# Reading a minibinder interface on a YCII-related protein

The target is a YCII-related domain-containing protein from the Terrabacteria group, possibly one domain of it, and the binder is a 94-residue minibinder. Every structure and binding outcome here is computed, with nothing measured.

Target sequence: MKYALLIYAAPGTSPLPDAELGEAWVAYGRSAKQAGILLGAEQLAGADTATSVRVRGGERLLTDGPFLETKEHLLGFFLIDVPDLDTALEWAARMPNTAYGVTEVRAVRTGTRWQAALA

Starting design: GEKTFSSVIELIRDLNENAEEYIKEFRALRKKGGFLPETFFVEVKDAEEAKRLADYLASQIKGAMNLGPNEKVEAELVEKDGKLYLKLEVKKVN

The two are predicted to dock like this:
């Protein structure tokens, strides 16, 4: 079963310096790859670089910054393939950010028209 | 068991490399009413670094070993052979 692990933390709250935090993420990602469960992962640029797009009345509306104004910003994501939710939660609990931020675990929908069209 | 690391990153690498084994062993022992006694020592520069990292590393150990509400990680600053270590010990909650 596929799960998205959505990685959140507030800026400047990591107890690790950036270099060590980067190495911690490398160690995590390598373990996921070696376990054969990693489908993909991306680290996002800072939330201050985000642009939100809407179309209303035929007009394109652009807003600087993330869509949601929250203390914890979306930093990146993993996509994993594991047997069940309990396994996905175990992988999420091992993430470097969970001691000071949060990881949202969300199942990927299966059998969608989009997946069938792009197969 | 007992492991000593010269840096935080070495501990984090060990936790990631061995998490599946830790979880497997803990599940087996938990079914028998036991637990896996593990102790980690990490060299730190000073007491401020130990204080800054104690909760973080305890959380990382909890995740890597899938510790439940009946287990905890206790942190203690110790000195050995002229070096400072953060001692992180897995214990049962009384």
């Amino acid at each position: 079963m596929k799960y998205a692990l959505l990685i959140y933390a507030a800026p400047g709250t990591s107890p690790l310096p950036d270099a060590e935090l980067g190495e911690a993420w490398v160690a995590y990602g390598r373990s996921a790859k070696q376990a054969g469960i990693l489908l993909g992962a991306e680290q996002l640029a800072g939330a201050d670089t985000a642009t939100s797009v809407r179309v209303r009345g035929g007009e394109r509306l652009l807003t600087d910054g993330p869509f949601l104004e929250t203390k914890e910003h979306l930093l990146g994501f993993f996509l994993i393939d594991v047997p069940d939710l309990d396994t996905a939660l175990e992988w999420a609990a091992r993430m470097p950010n969970t001691a000071y931020g949060v990881t949202e675990v969300r199942a990927v929908r299966t059998g969608t028209r989009w997946q069938a069209a792009l197969a | 068991g007992e492991k000593t690391f010269s840096s935080v990153i070495e501990l984090i690498r060990d936790l990631n490399e061995n998490a599946e084994e830790y979880i497997k062993e803990f599940r087996a022992l938990r079914k028998k009413g036991g637990f896996l006694p593990e102790t980690f020592f990490v060299e730190v520069k000073d007491a401020e670094e130990a204080k800054r990292l104690a909760d973080y590393l305890a959380s990382q150990i909890k995740g890597a070993m899938n510790l439940g509400p009946n287990e905890k990680v206790e942190a203690e600053l110790v000195e050995k052979d002229g070096k400072l270590y953060l001692k992180l010990e897995v214990k049962k909650v009384n």

The starting design meets the target with two helices. On binder helix 1, I9, I12 and N16 lie along the target helix spanning E20 to Y28, A19 rests on target R94, and R13 and R27 form salt bridges with target E23 and E90. On binder helix 2, Y56 sits among target P15, L16, P96, A99 and Y100, L53 touches P15, and R52 and Q60 hydrogen-bond to the backbone of P15 and M95, respectively.

Each trial edits the binder and is compared with the running best, initially this design.

## Trial 1: I9S/G63N

I9S/G63N underperforms the starting design in silico by a wide margin. I9 had packed against target E20 and E23, while G63, on helix 2, grazed target A93 and R94. The variant cannot be placed reliably, so its contacts are unknown. Lost nonpolar packing at 9 or crowding at 63 could be responsible.

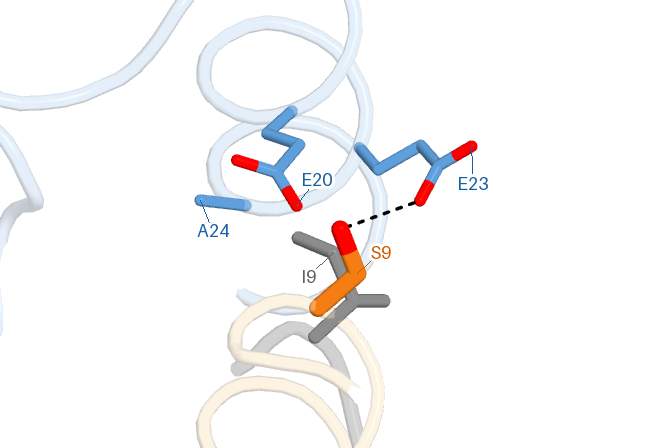
I9S near target E20, E23 and A24, with the old side chain gray, the new one orange and target residues blue. Dashes in these pictures mark polar contacts in a single prediction; only those that persist from model to model count as bonds in the text.

## Trial 2: R27L/N66Y

R27L/N66Y is less likely to bind, by the model, and is set aside. Leucine cannot keep R27's salt bridge with target E90. Loop residue 66 extends its packing from E90 to target L89 and A93, and binder I23 gains contact with E90. The added packing may not repay the lost charge pair.

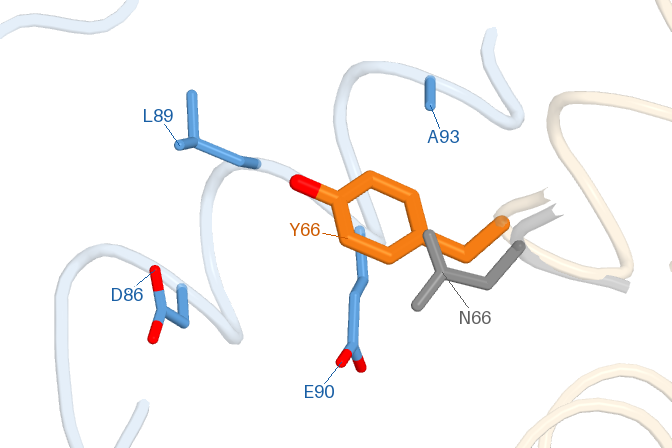
N66Y with target D86, L89, E90 and A93.

## Trial 3: G63A

G63A outperforms the starting design in silico and becomes the running best. Where glycine only skimmed target A93 and R94, alanine packs against both. Its methyl group plausibly fills a small gap, and alanine also favors a helix more than glycine does.

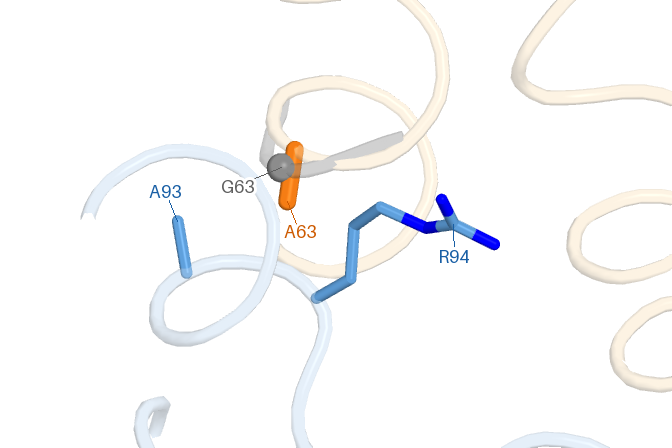
G63A beside target A93 and R94.

## Trial 4: D14Y/Y56F

With D14Y/Y56F, the design is more likely to bind, by the model, and both edits carry forward. Position 14, on helix 1, has no consistent target contact with either side chain. F56 gives up tyrosine's hydrogen bond to the target P96 backbone but retains the packing on P15, L16, P96, A99 and Y100, while binder S59 settles against A99. This largely nonpolar patch seems not to need the hydroxyl, though neither edit can be credited alone.

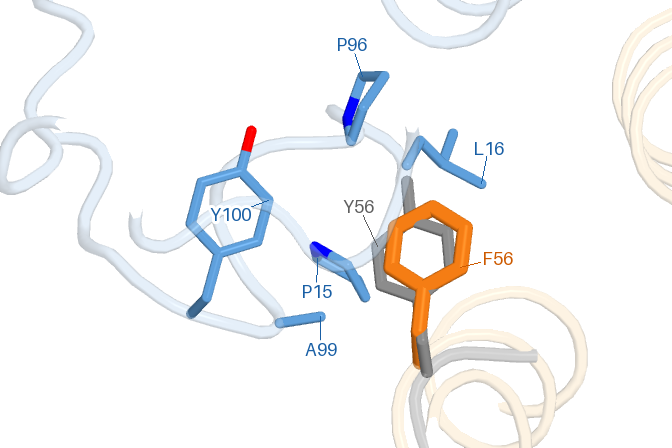
Y56F among target P15, L16, P96, A99 and Y100.

## Trial 5: R27E/Q60N

R27E/Q60N underperforms in silico and is dropped. The salt bridge at 27 gives way to a negative charge near target E90, which should repel it. Q60 lightly touches target R94, M95 and P96 in the running best, whereas the shorter asparagine makes no lasting contact. Binder F56 also loses P96, so both helices may contribute to the decline.

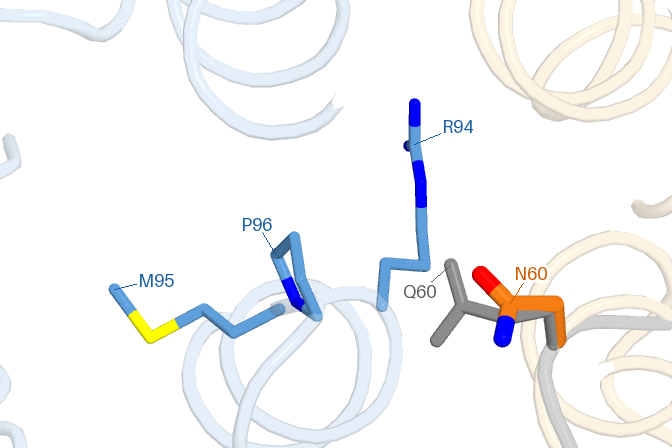
Q60N near target R94, M95 and P96.

## Trial 6: I9H/A63W

The model makes I9H/A63W much less likely to bind. H9 packs on and hydrogen-bonds to target E23 but loses isoleucine's contact with A24. W63 still touches target A93 and R94. Elsewhere, binder R13 loses its salt bridge to E23 and S59 leaves A99, suggesting that one or both rings disturb the fit.

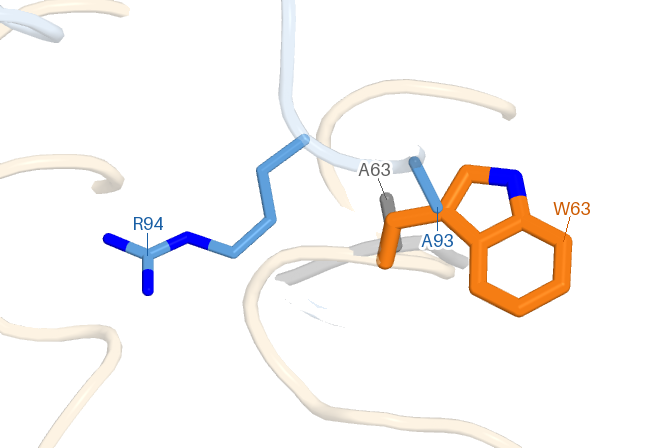
A63W against target A93 and R94.

## Trial 7: I9A/I23V

I9A/I23V heavily underperforms the running best in silico. Both edits shrink helix 1 side chains: A9 keeps target E23 but no longer reaches A24, and V23 loses a faint contact with target E90. Binder N16 gains a hydrogen bond to target R94, to no overall benefit. Every replacement of I9 so far has lost A24 or a reliable pose, which points to that packing, although each had a companion edit.

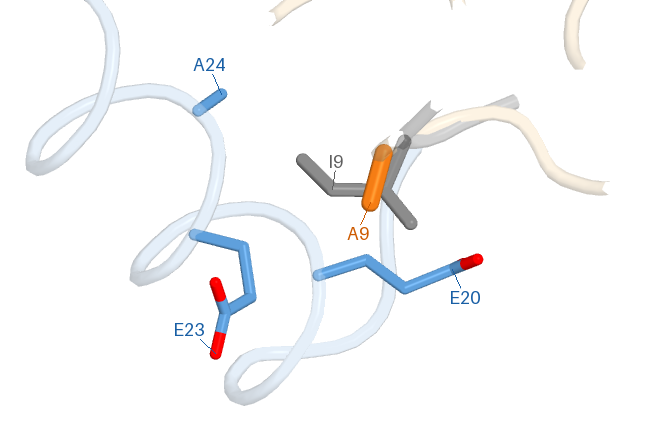
I9A with target E20, E23 and A24.

## Trial 8: E20S/A64M

E20S/A64M performs about level in silico, so the running best stays. Binder E20, on helix 1, brushed target A35, W91 and R94; serine brushes only R94. On helix 2, M64 turns alanine's marginal contact with R94 into packing. Binder V8 gains target L16 while binder A19 loses R94, and these exchanges may cancel.

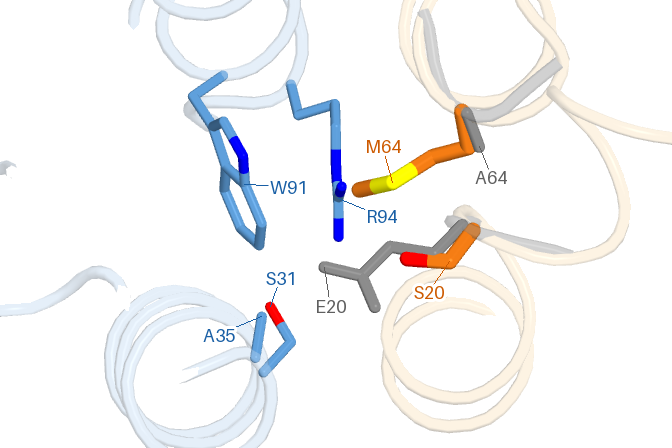
E20S/A64M with target S31, A35, W91 and R94.

## Trial 9: R27K/L36K

R27K/L36K outperforms in silico, giving a new running best with both edits. Lysine preserves the positive charge at 27 and the salt bridge with target E90. Loop position 36 makes no regular target contact before or after. Binder N16 gains a backbone hydrogen bond with target S31, while S59 loses target A99. The contacts do not clearly explain the gain.

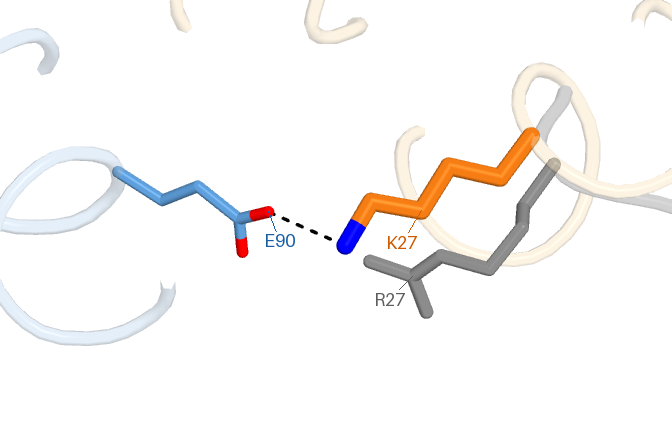
R27K beside target E90.

## Trial 10: E20G

By the model, E20G is about as likely to bind as the running best, and it is not kept. Binder E20 now packs on target W91, a contact that glycine gives up, while binder N16 adds a hydrogen bond to target R94. Together with the serine variant, this suggests that the glutamate contributes little.

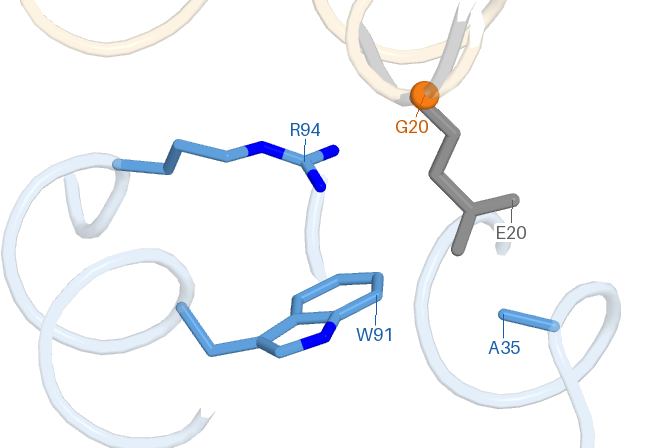
E20G near target A35, W91 and R94.

## Trial 11: A63G

Reverting with A63G makes little difference in silico, and alanine stays. Packing on target A93 and R94 fades to a light touch, but binder N16 gains a hydrogen bond to R94 and S59 regains target A99. These may compensate, so the advantage seen in trial 3 appears to depend on the surrounding design.

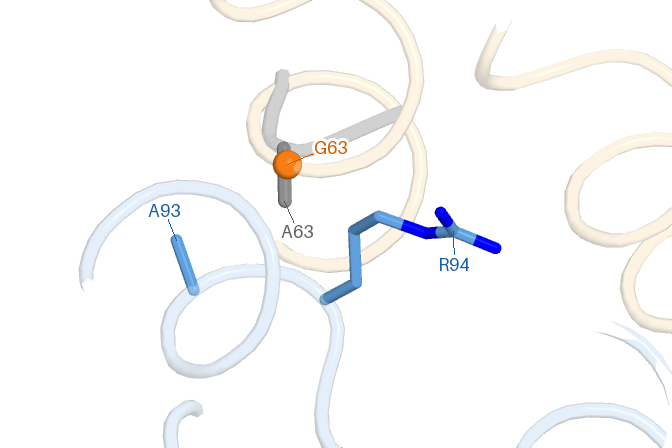
A63G beside target A93 and R94.

## Trial 12: L53D/Q60R

L53D/Q60R is far less likely to bind, by the model. In the running best, L53 packs on target P15 and Q60 hydrogen-bonds to the target M95 backbone. The variant yields no dependable pose. Aspartate is a poor partner for a nonpolar proline ring, and arginine could crowd the backbone site or repel target R94, but these explanations cannot be separated.

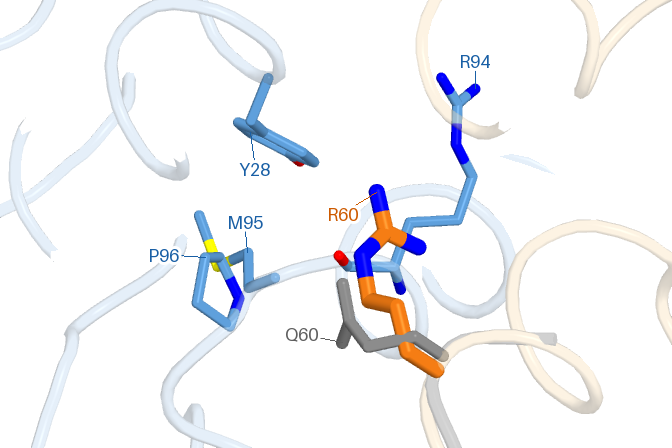
Q60R, laid onto the earlier design's pose, with target Y28, R94, M95 and P96.

## Trial 13: Q60Y

On its own, Q60Y underperforms sharply in silico. Tyrosine packs on target P96 but forfeits the hydrogen bond to the M95 backbone. On the other helix, binder N16 loses its backbone hydrogen bonds with target S31 and R94. This single edit shows that position 60 is sensitive, probably because glutamine reaches the backbone without the bulk that unsettles neighboring contacts.

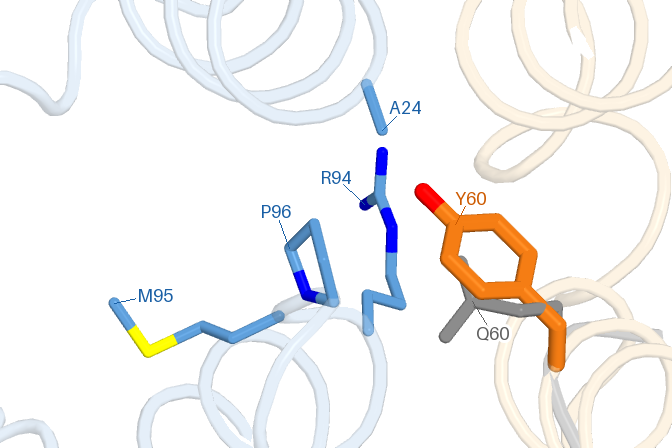
Q60Y with target A24, R94, M95 and P96.

## Trial 14: A63L/N66E

A63L/N66E falls far behind in silico. A63 had fitted against target A93 and R94, and N66 had just reached target E90. No trustworthy pose emerges for the variant. Leucine may be too large, consistent with the asparagine and tryptophan variants at 63, or E66 may repel E90.

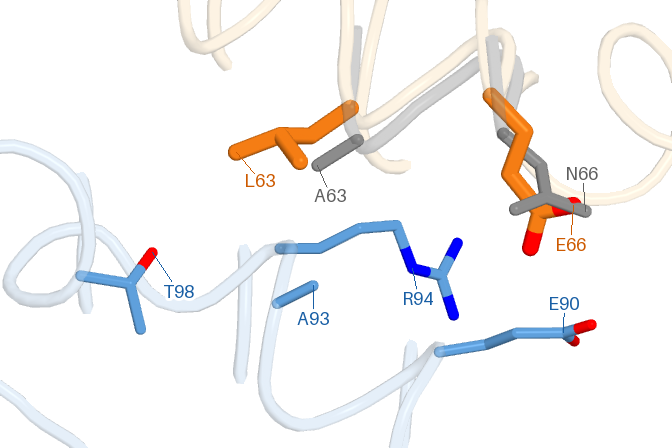
A63L/N66E near target E90, A93, R94 and T98.

## Trial 15: Q60W/A64W

Binding becomes much less likely, by the model, with Q60W/A64W. W60 hydrogen-bonds to the backbone of target R94 instead of M95, and W64 packs on R94, which alanine hardly touched. However, binder N16 loses its backbone hydrogen bond with R94, A63 loses its packing there, and F56 leaves target P96. The large rings appear to gain contacts at their neighbors' expense.

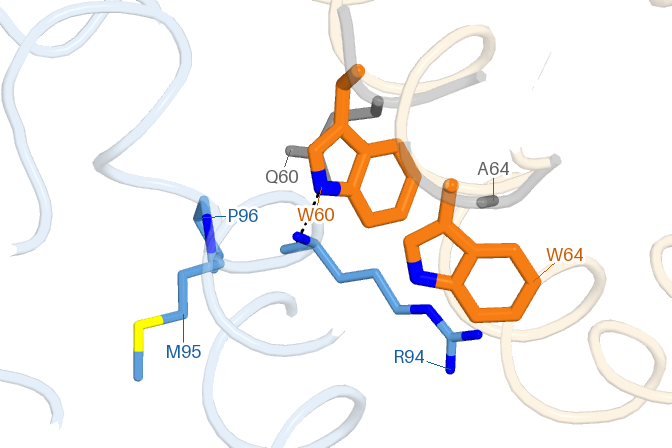
Q60W/A64W with target R94, M95 and P96.

## Trial 16: A19V/L53R

A19V/L53R underperforms by a large margin in silico. V19 packs on target R94, as alanine did. R53 leaves target P15 to pack on L16 and form a salt bridge with target E20. Meanwhile, binder R52 loses its hydrogen bond to the P15 backbone, and N16 loses its backbone bonds with S31 and R94. Either edit might shift the helices enough to outweigh the new charge pair.

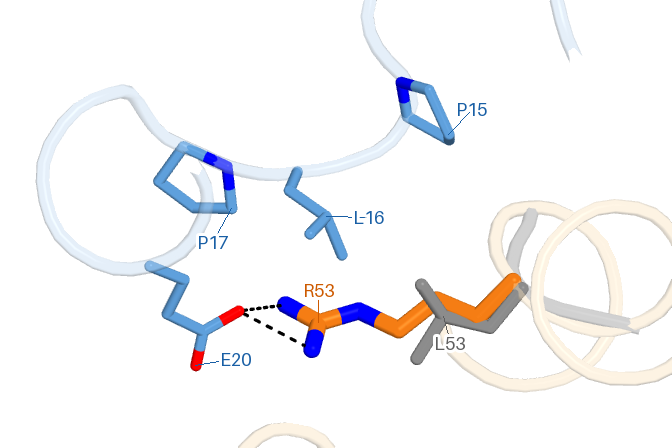
L53R with target P15, L16, P17 and E20.

## Trial 17: N16H

N16H roughly matches the running best in silico and is not adopted. Histidine keeps the packing on target A27 and the backbone hydrogen bond with R94. It loses the bond with S31 but adds packing on Y28 and R94, apparently an even trade.

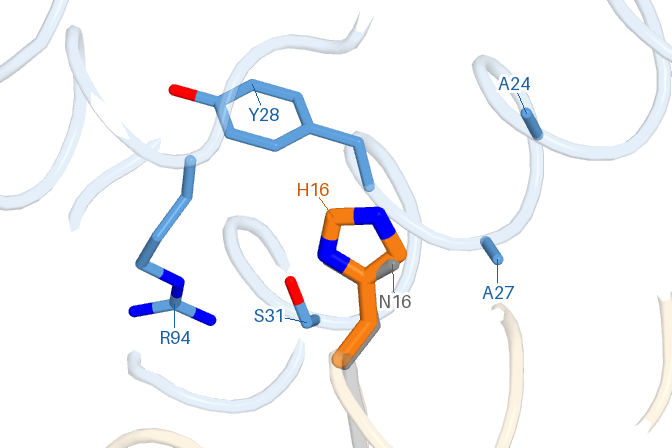
N16H among target A24, A27, Y28, S31 and R94.

## The best design and what the predictions favor

The overall best comes from trial 9 and carries D14Y/R27K/L36K/Y56F/G63A. It far outperforms the start in silico, with a confidently predicted interface.

Final design: GEKTFSSVIELIRYLNENAEEYIKEFKALRKKGGFKPETFFVEVKDAEEAKRLADFLASQIKAAMNLGPNEKVEAELVEKDGKLYLKLEVKKVN

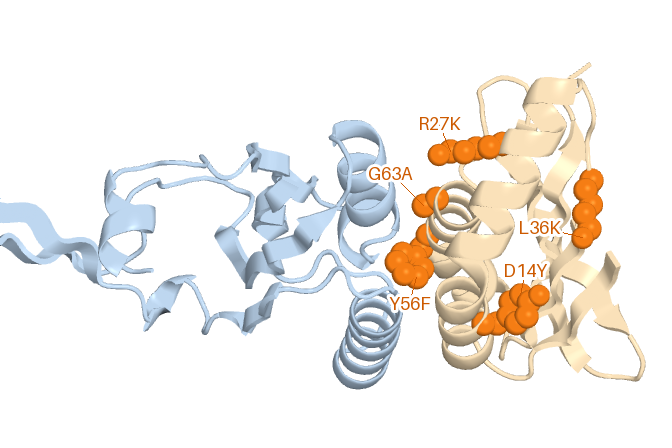
The whole final complex, with the target pale blue, the binder pale orange and side chains that differ from the start as orange spheres.

On binder helix 1, the predictions favor isoleucine at 9 against target E23 and A24, asparagine or histidine at 16 near A27 and R94, and a positive charge at 27 facing E90. Binder I12 and R13 also hold target A24 and E23, but were never varied. Position 20 tolerates small residues.

On helix 2, they favor leucine at 53 on target P15, an aromatic ring at 56 among P15, L16, P96 and A99, glutamine at 60 for the M95 backbone, and alanine or glycine at 63 against A93 and R94.

The changes to avoid are smaller or polar residues at 9, charges at 53, bulk at 60 or 63, and acids near target E90. Only the warning about 60 rests on a single edit; the rest are inferred from pairs. Across these predictions, an added contact seldom pays when it costs established packing or backbone hydrogen bonds.